The problem at this site is how to cover exposed hydrocarbon without stranding the charges around it. The target, the putative signal-transduction protein containing cAMP-binding and CBS domains from Archaea, presents a largely helical surface where leucines and an isoleucine lie among acidic and basic side chains. The binder is a nanobody, numbered sequentially along its chain.

Target: MNRLDTQITEIMSRPVQTTDSDTPITEVAEILLTAEIGSVVITGLDGIVTKTDLLTAIRDGRTASPVETVMTESVVTVTPSADVQTAVNRMEEHQIKHIVVESEGEPAGVVTTADLATQLATVPDSIMSMFATSAGPDQLNRYECTRCGQRVTGDTQPKQCANCGAPTRNISVTRD

Starting nanobody: EVQLVESGGGLVQAGGSLRLSCVASGITNGFSLAAWYRQPPGNERDWVATILDDMTAYADSVKGRFTVSRDNAKNTLYLQMNSLEPEDTATYYCWDLRTQIWGQGTLVTVSS

Predicted structure:
Amino acid sequence: MNRLDTQITEIMSRPVQTTDSDTPITEVAEILLTAEIGSVVITGLDGIVTKTDLLTAIRDGRTASPVETVMTESVVTVTPSADVQTAVNRMEEHQIKHIVVESEGEPAGVVTTADLATQLATVPDSIMSMFATSAGPDQLNRYECTRCGQRVTGDTQPKQCANCGAPTRNISVTRD
Amino acid sequence: EVQLVESGGGLVQAGGSLRLSCVASGITNGFSLAAWYRQPPGNERDWVATILDDMTAYADSVKGRFTVSRDNAKNTLYLQMNSLEPEDTATYYCWDLRTQIWGQGTLVTVSS
Repeated sequence: MNRLDTQITEIMSRPVQTTDSDTPITEVAEILLTAEIGSVVITGLDGIVTKTDLLTAIRDGRTASPVETVMTESVVTVTPSADVQTAVNRMEEHQIKHIVVESEGEPAGVVTTADLATQLATVPDSIMSMFATSAGPDQLNRYECTRCGQRVTGDTQPKQCANCGAPTRNISVTRD
Repeated sequence: EVQLVESGGGLVQAGGSLRLSCVASGITNGFSLAAWYRQPPGNERDWVATILDDMTAYADSVKGRFTVSRDNAKNTLYLQMNSLEPEDTATYYCWDLRTQIWGQGTLVTVSS
């Protein structure tokens, strides 16, 4: 079964929750939790704010700041005619877990890696590894379990693999 | 009004474990976005751990040793602290983002 040809509009979440760039982070957190969603798009496709951005904001002590100070400014989009394969490739290329479906300059829907994983449940393991091994173009470090090969991305090396308990190793590109 | 009360602190030997609790009153949705902070004696309050739905994040100094969790049926946030070190000595506070309310704190002392 080739689930990669499924149109993105069949699986996307809508309506897209949006907010203004000057909205406080605490209000964005309320939107995410109340609507039970993973991201909010900033009006005009100026940015996207995820639960991960909120965690980072709390870590950095920026909870009183406007959302524009913590949002991801490069919103990655696909058109409504895109299929799952296109979305997967775009997410891997940009190392993102949320992608916006854009129609005529407006957000029409949001697709997450969780949404795509449901479509890929019957796909061979080699294709699924593209999700697990994706490397970001940004500053996040990559780690790999020395026993089972499970990969994680984060700012700190896990002491133990969540899957099997073995040590992890850093596979990030070292920055000078 | 929302109130947060921490408990479970005390004196523990290095290498030991403690489980902190933070009980909320007045919260109807439980702890959806909350954090633990700590203030070492004579120092500033430092971030320790955050929970947001099913996601967690930890300060580098506690990763692999501390685990944040919650039981929303009991309106309780937990911090399981293992392999404790003298540097973990601090007053520990819970914090709820939605209300921006802090607890009163619970003292943890780790002896050599």

Every structure and binding outcome here is a computed prediction, not a measurement. Changes are always in the binder, and each variant is compared with the parent sequence, the best design so far.

L33Y replaces a CDR1 leucine that lies against target I58. It is predicted to be tolerated, with no real gain, so the leucine stays. The binder shifts and the ring meets target A29, L32 and L54. New polar contacts elsewhere may offset binder L97 leaving target T26.

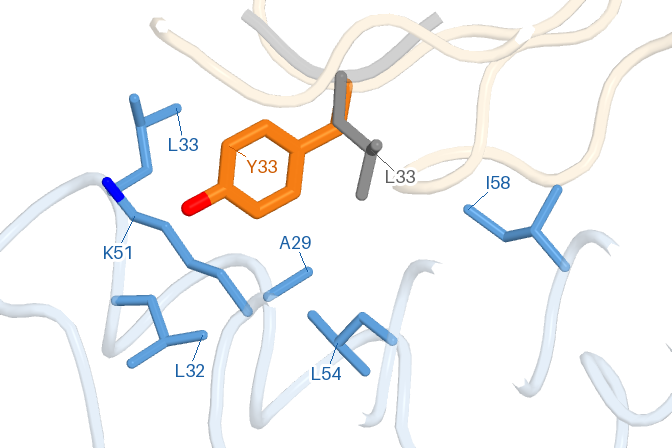
L33Y among target A29, L32, L54 and I58, with the old side chain gray, the new one orange and target residues blue. The close-ups each come from a single predicted structure, whose polar contacts are dashed; the text follows the consensus of the predictions, so the two can differ.

In CDR2, T50W changes a threonine resting on target L55 and I58. The variant comes out far behind in the prediction, with no reliable docking. An indole probably needs more room than this spot offers.

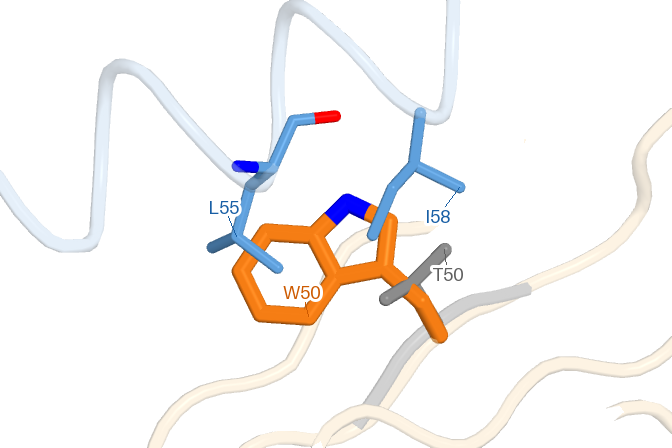
T50W overlaid on the parent pose, with target L55 and I58.

L52Q+M55Y alters two CDR2 residues that both touch target K51 and L55, the leucine also reaching L54 and the methionine T52. The predicted effect is strongly negative, and the binder's placement becomes uncertain. Polarity at 52 or a rigid ring at 55 could each disturb this nonpolar packing.

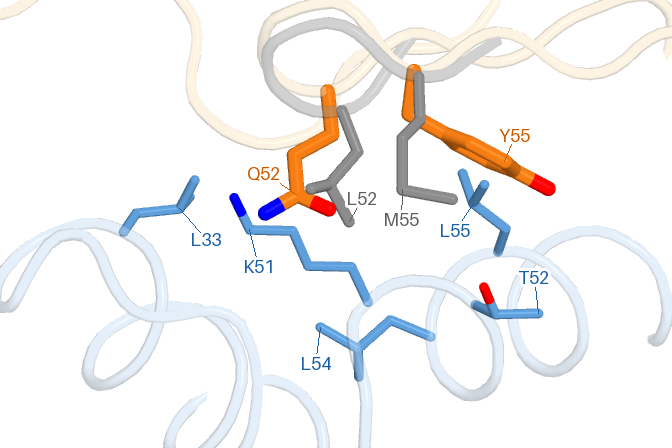
L52Q+M55Y overlaid on the parent pose, with target K51, T52, L54 and L55.

S32I+T50V makes two hydroxyl-bearing residues nonpolar: the CDR1 serine on target L33 and the threonine on target L55 and I58. The pair is predicted to impair binding. No dependable complex emerges to show why added hydrophobicity fails here.

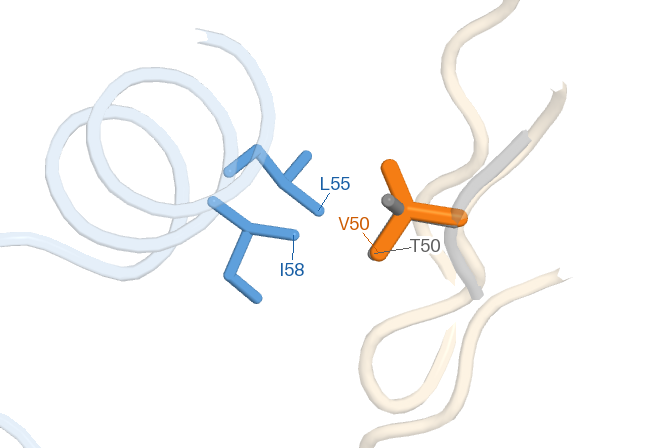
T50V overlaid on the parent pose, with target L55 and I58.

M55H+R98V exchanges the methionine on target K51, T52 and L55, along with a CDR3 arginine paired with target E30. This is expected to reduce affinity, and the pose is unresolved. Histidine may cover the leucine poorly, but the two changes cannot be separated.

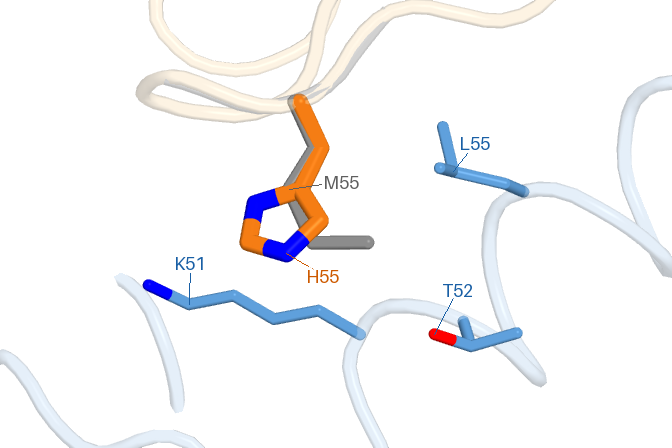
M55H overlaid on the parent pose, with target K51, T52 and L55.

T50V+R98F removes the same salt bridge to target E30 and the hydroxyl near target L55 and I58. It comes out behind in the prediction, without a trustworthy pose. Both valine-50 variants have now lost ground, though neither isolates that change.

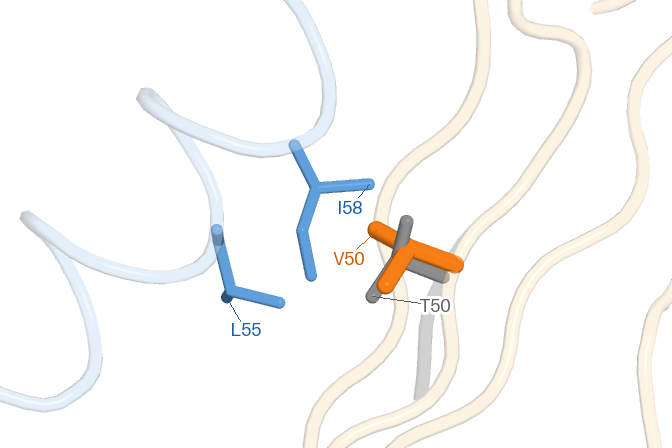
T50V beside target L55 and I58.

Back in CDR1, S32A+L33W trims the serine on target L33 and enlarges the leucine on target I58. The combination is predicted to be damaging and gives no convincing complex. Since tyrosine fits at 33, tryptophan may be just too large, although the alanine could also contribute.

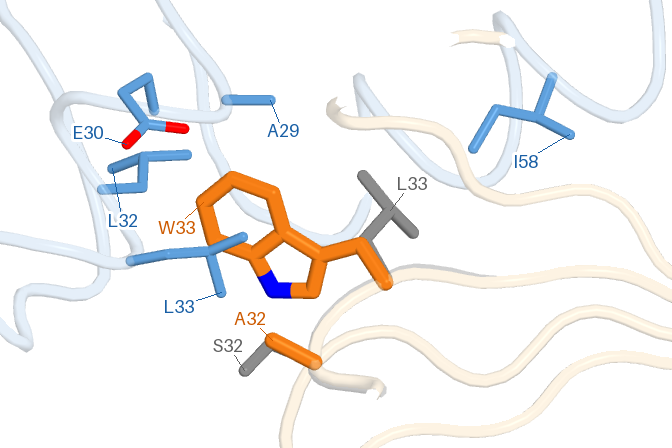
S32A+L33W overlaid on the parent pose, with target A29, L32, L33 and I58.

S32R+Q100E puts charges in place of the serine on target L33 and a CDR3 glutamine on target T26. The predicted effect is positive, and this becomes the parent sequence. In a shifted pose, the arginine lies along target L33, hydrogen bonds to its backbone and pairs with target E36, while the glutamate hydrogen bonds to target T26. Arginine's hydrocarbon stem and charged tip seem suited to this mixed surface, but either change may supply the gain.

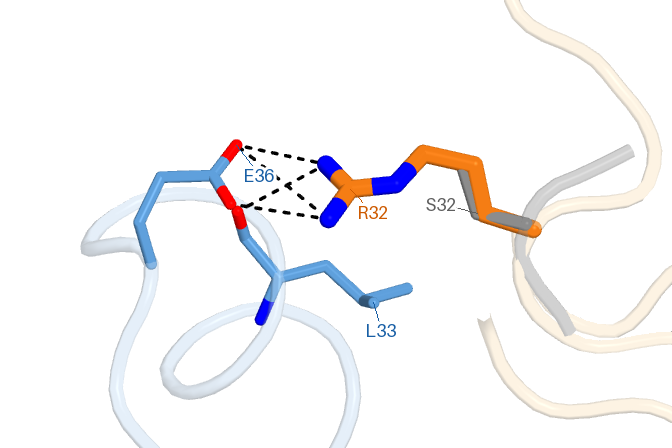
S32R with target L33 and E36, the old binder overlaid on the new pose.

T50V+D53E revisits the threonine on target L55 and I58 and lengthens a CDR2 aspartate that pairs with target K51, close to the like-charged E36. Binding is predicted to be impaired. Valine keeps the threonine's contacts, but the glutamate leaves K51 for target L33, and binder R32 loses target E36. The lost salt bridges may matter, as may the missing hydroxyl.

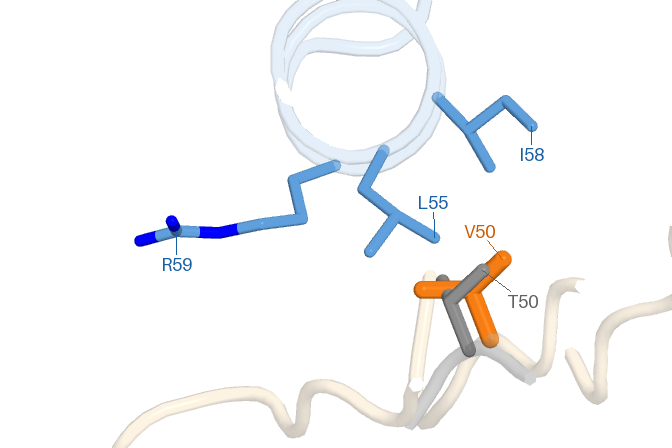
T50V with target L55, I58 and R59.

R32N+M55N puts short amides in place of the arginine on target L33 and E36 and the methionine on target K51 and L55. A large reduction in affinity is expected, and no pose is well defined. Asparagine plausibly lacks the reach and nonpolar surface to cover either leucine.

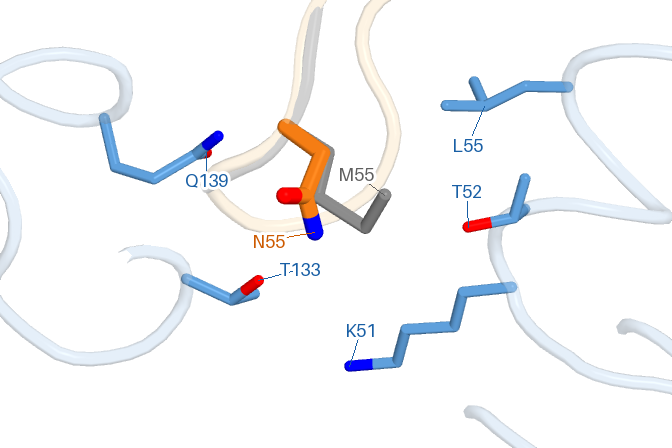
M55N overlaid on the parent pose, with target K51, T52 and L55.

D53Q+L97N changes the aspartate paired with target K51 and a CDR3 leucine on target T26 and A29. The prediction is essentially unchanged, and the parent sequence stands. Glutamine hydrogen bonds to target K51 and touches L33, while asparagine bonds to target E30 and the T26 backbone. These bonds may compensate as the binder shifts, separating its R32 from target E36 and its L52 from target L54.

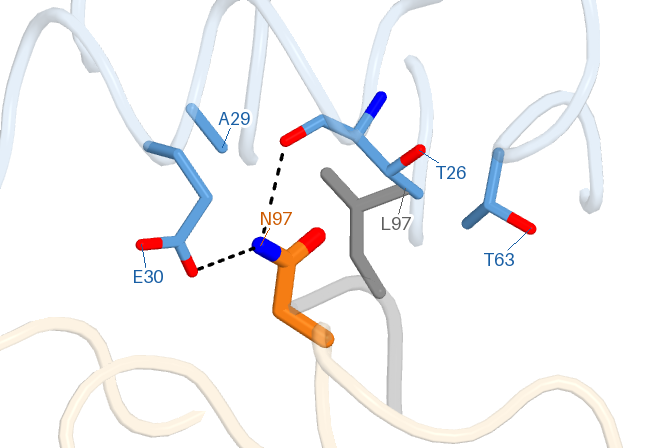
L97N with target T26, A29, E30 and T63.

T50L+M55H changes the residues on either side of binder L52, which touch target L55 and, respectively, I58 and K51. The pair is predicted to be severely damaging, with no credible docking. Crowding at 50 would fit the tryptophan result, and histidine at 55 has again accompanied a loss.

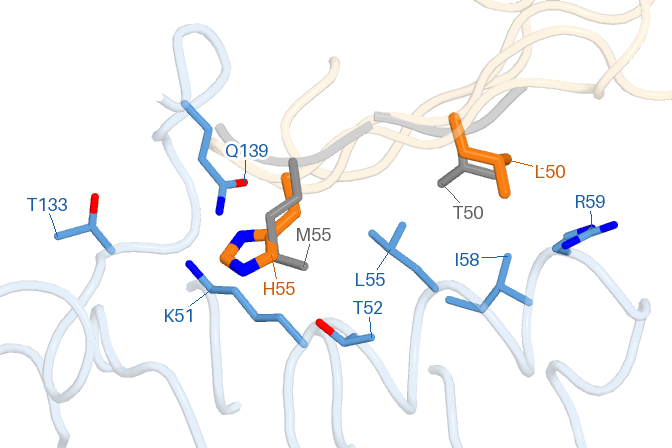
T50L+M55H with target K51, L55, I58 and R59.

R98L, on its own, gives up the salt bridge to target E30. It comes out ahead in the prediction and is carried forward. The binder shifts, and leucine settles against target E30 and L33. An exposed ion pair often earns little in water, so burying hydrocarbon may pay better. The earlier valine and phenylalanine may have fitted less well or been undermined by their companion changes.

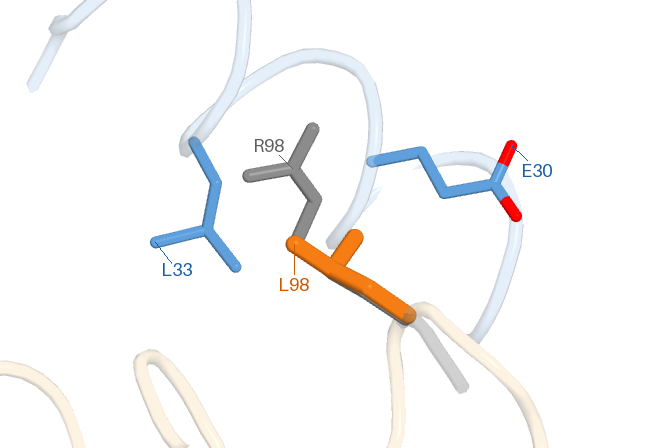
R98L against target E30 and L33.

L52E puts a charge where leucine touches target L33, K51, L54 and L55. This is predicted to impair binding severely. The glutamate does pair with target K51, but loses all three leucines. In the shifted pose, binder D53 and M55 leave target K51, and binder R32 leaves target E36. The new salt bridge apparently displaces an existing one while sacrificing the nonpolar core.

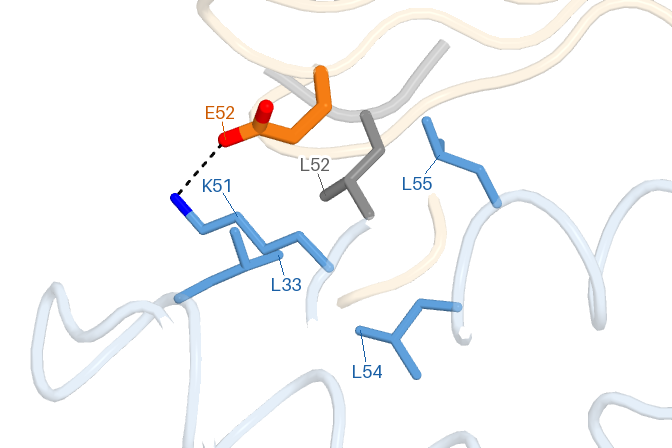
L52E with target L33, K51, L54 and L55.

Y58N+L97P replaces a CDR2 tyrosine with no consistent target contact and the leucine on target T26 and A29. The predicted effect is neutral, and neither change is kept. Asparagine also finds no steady partner, proline only grazes target T26, and binder L98 slips off target L33. As with L97N, the leucine at 97 looks dispensable.

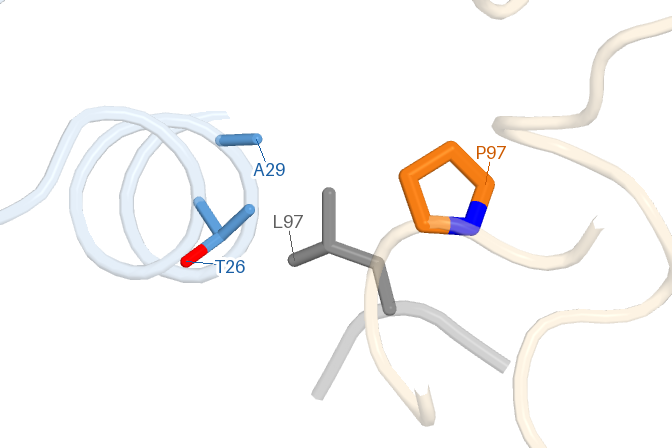
L97P near target T26 and A29.

R32Y+A57D replaces the arginine on target L33 and E36 and a CDR2 alanine with no stable partner. The pair is expected to enhance affinity and joins the parent sequence. Tyrosine covers target L32 and L33, and aspartate forms a salt bridge with target R59. As the pose adjusts, binder L98 trades target L33 for A29, and binder D53 adds packing against target K51. Broader leucine coverage and the new ion pair are both plausible causes.

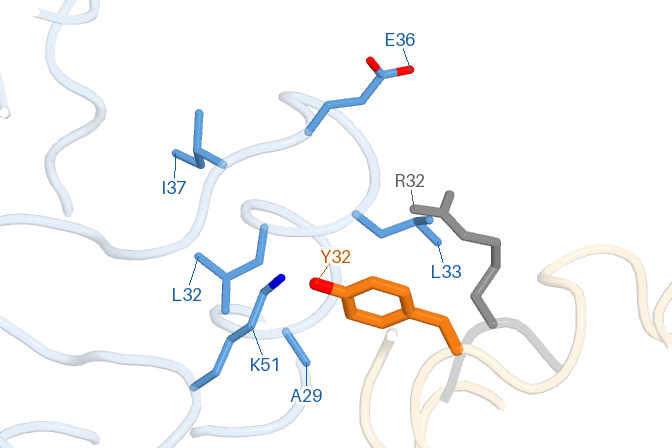
R32Y with target L32, L33 and E36.

L33F+L52F makes aromatic the leucine on target I58 and the leucine on target K51, L54 and L55. The predicted effect is negative. F33 moves to target A29 and L33, while F52 keeps its partners and adds target I58. However, binder Y32 loses target L32 and binder L97 loses target I58, suggesting that the rings push their neighbors out of position.

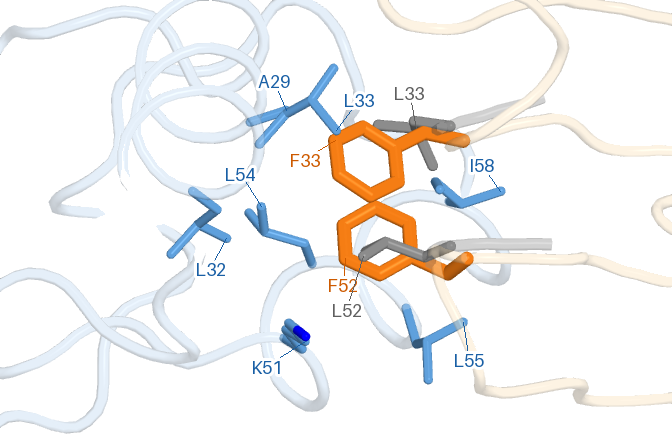
L33F+L52F with target A29, L33, K51, L54, L55 and I58.

The best design overall carries S32Y+A57D+R98L+Q100E. It comes out far ahead of the start in the prediction, with a confidently modelled interface.

Final nanobody: EVQLVESGGGLVQAGGSLRLSCVASGITNGFYLAAWYRQPPGNERDWVATILDDMTDYADSVKGRFTVSRDNAKNTLYLQMNSLEPEDTATYYCWDLLTEIWGQGTLVTVSS

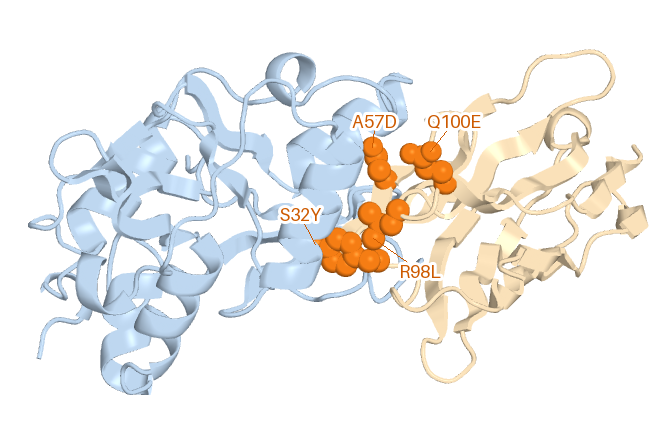
The final complex, with the target pale blue, the binder pale orange and side chains that differ from the start as orange spheres.

For this target, the predictions favor a closely fitted, mostly nonpolar center: binder L33, T50, L52 and M55 over target L54, L55, I58 and the stem of K51. Position 52 appears to need leucine-like hydrocarbon, and 50 a small side chain. Methionine remains the choice at 55, though it was never changed alone. Beside this center, the models favor a side chain large enough to cover target L33 at 32, and leucine at 98 against target A29 and E30.

Favored charges sit around the edge, with binder D53 facing target K51, and binder D57 and framework D60 facing target R59, which binder W47 also touches. Position 97 is permissive, and E100 has no clear contact in the final model. The predictions argue against bulk at 50, charge at 52, rings at both 33 and 52, and trading central leucine packing for a salt bridge.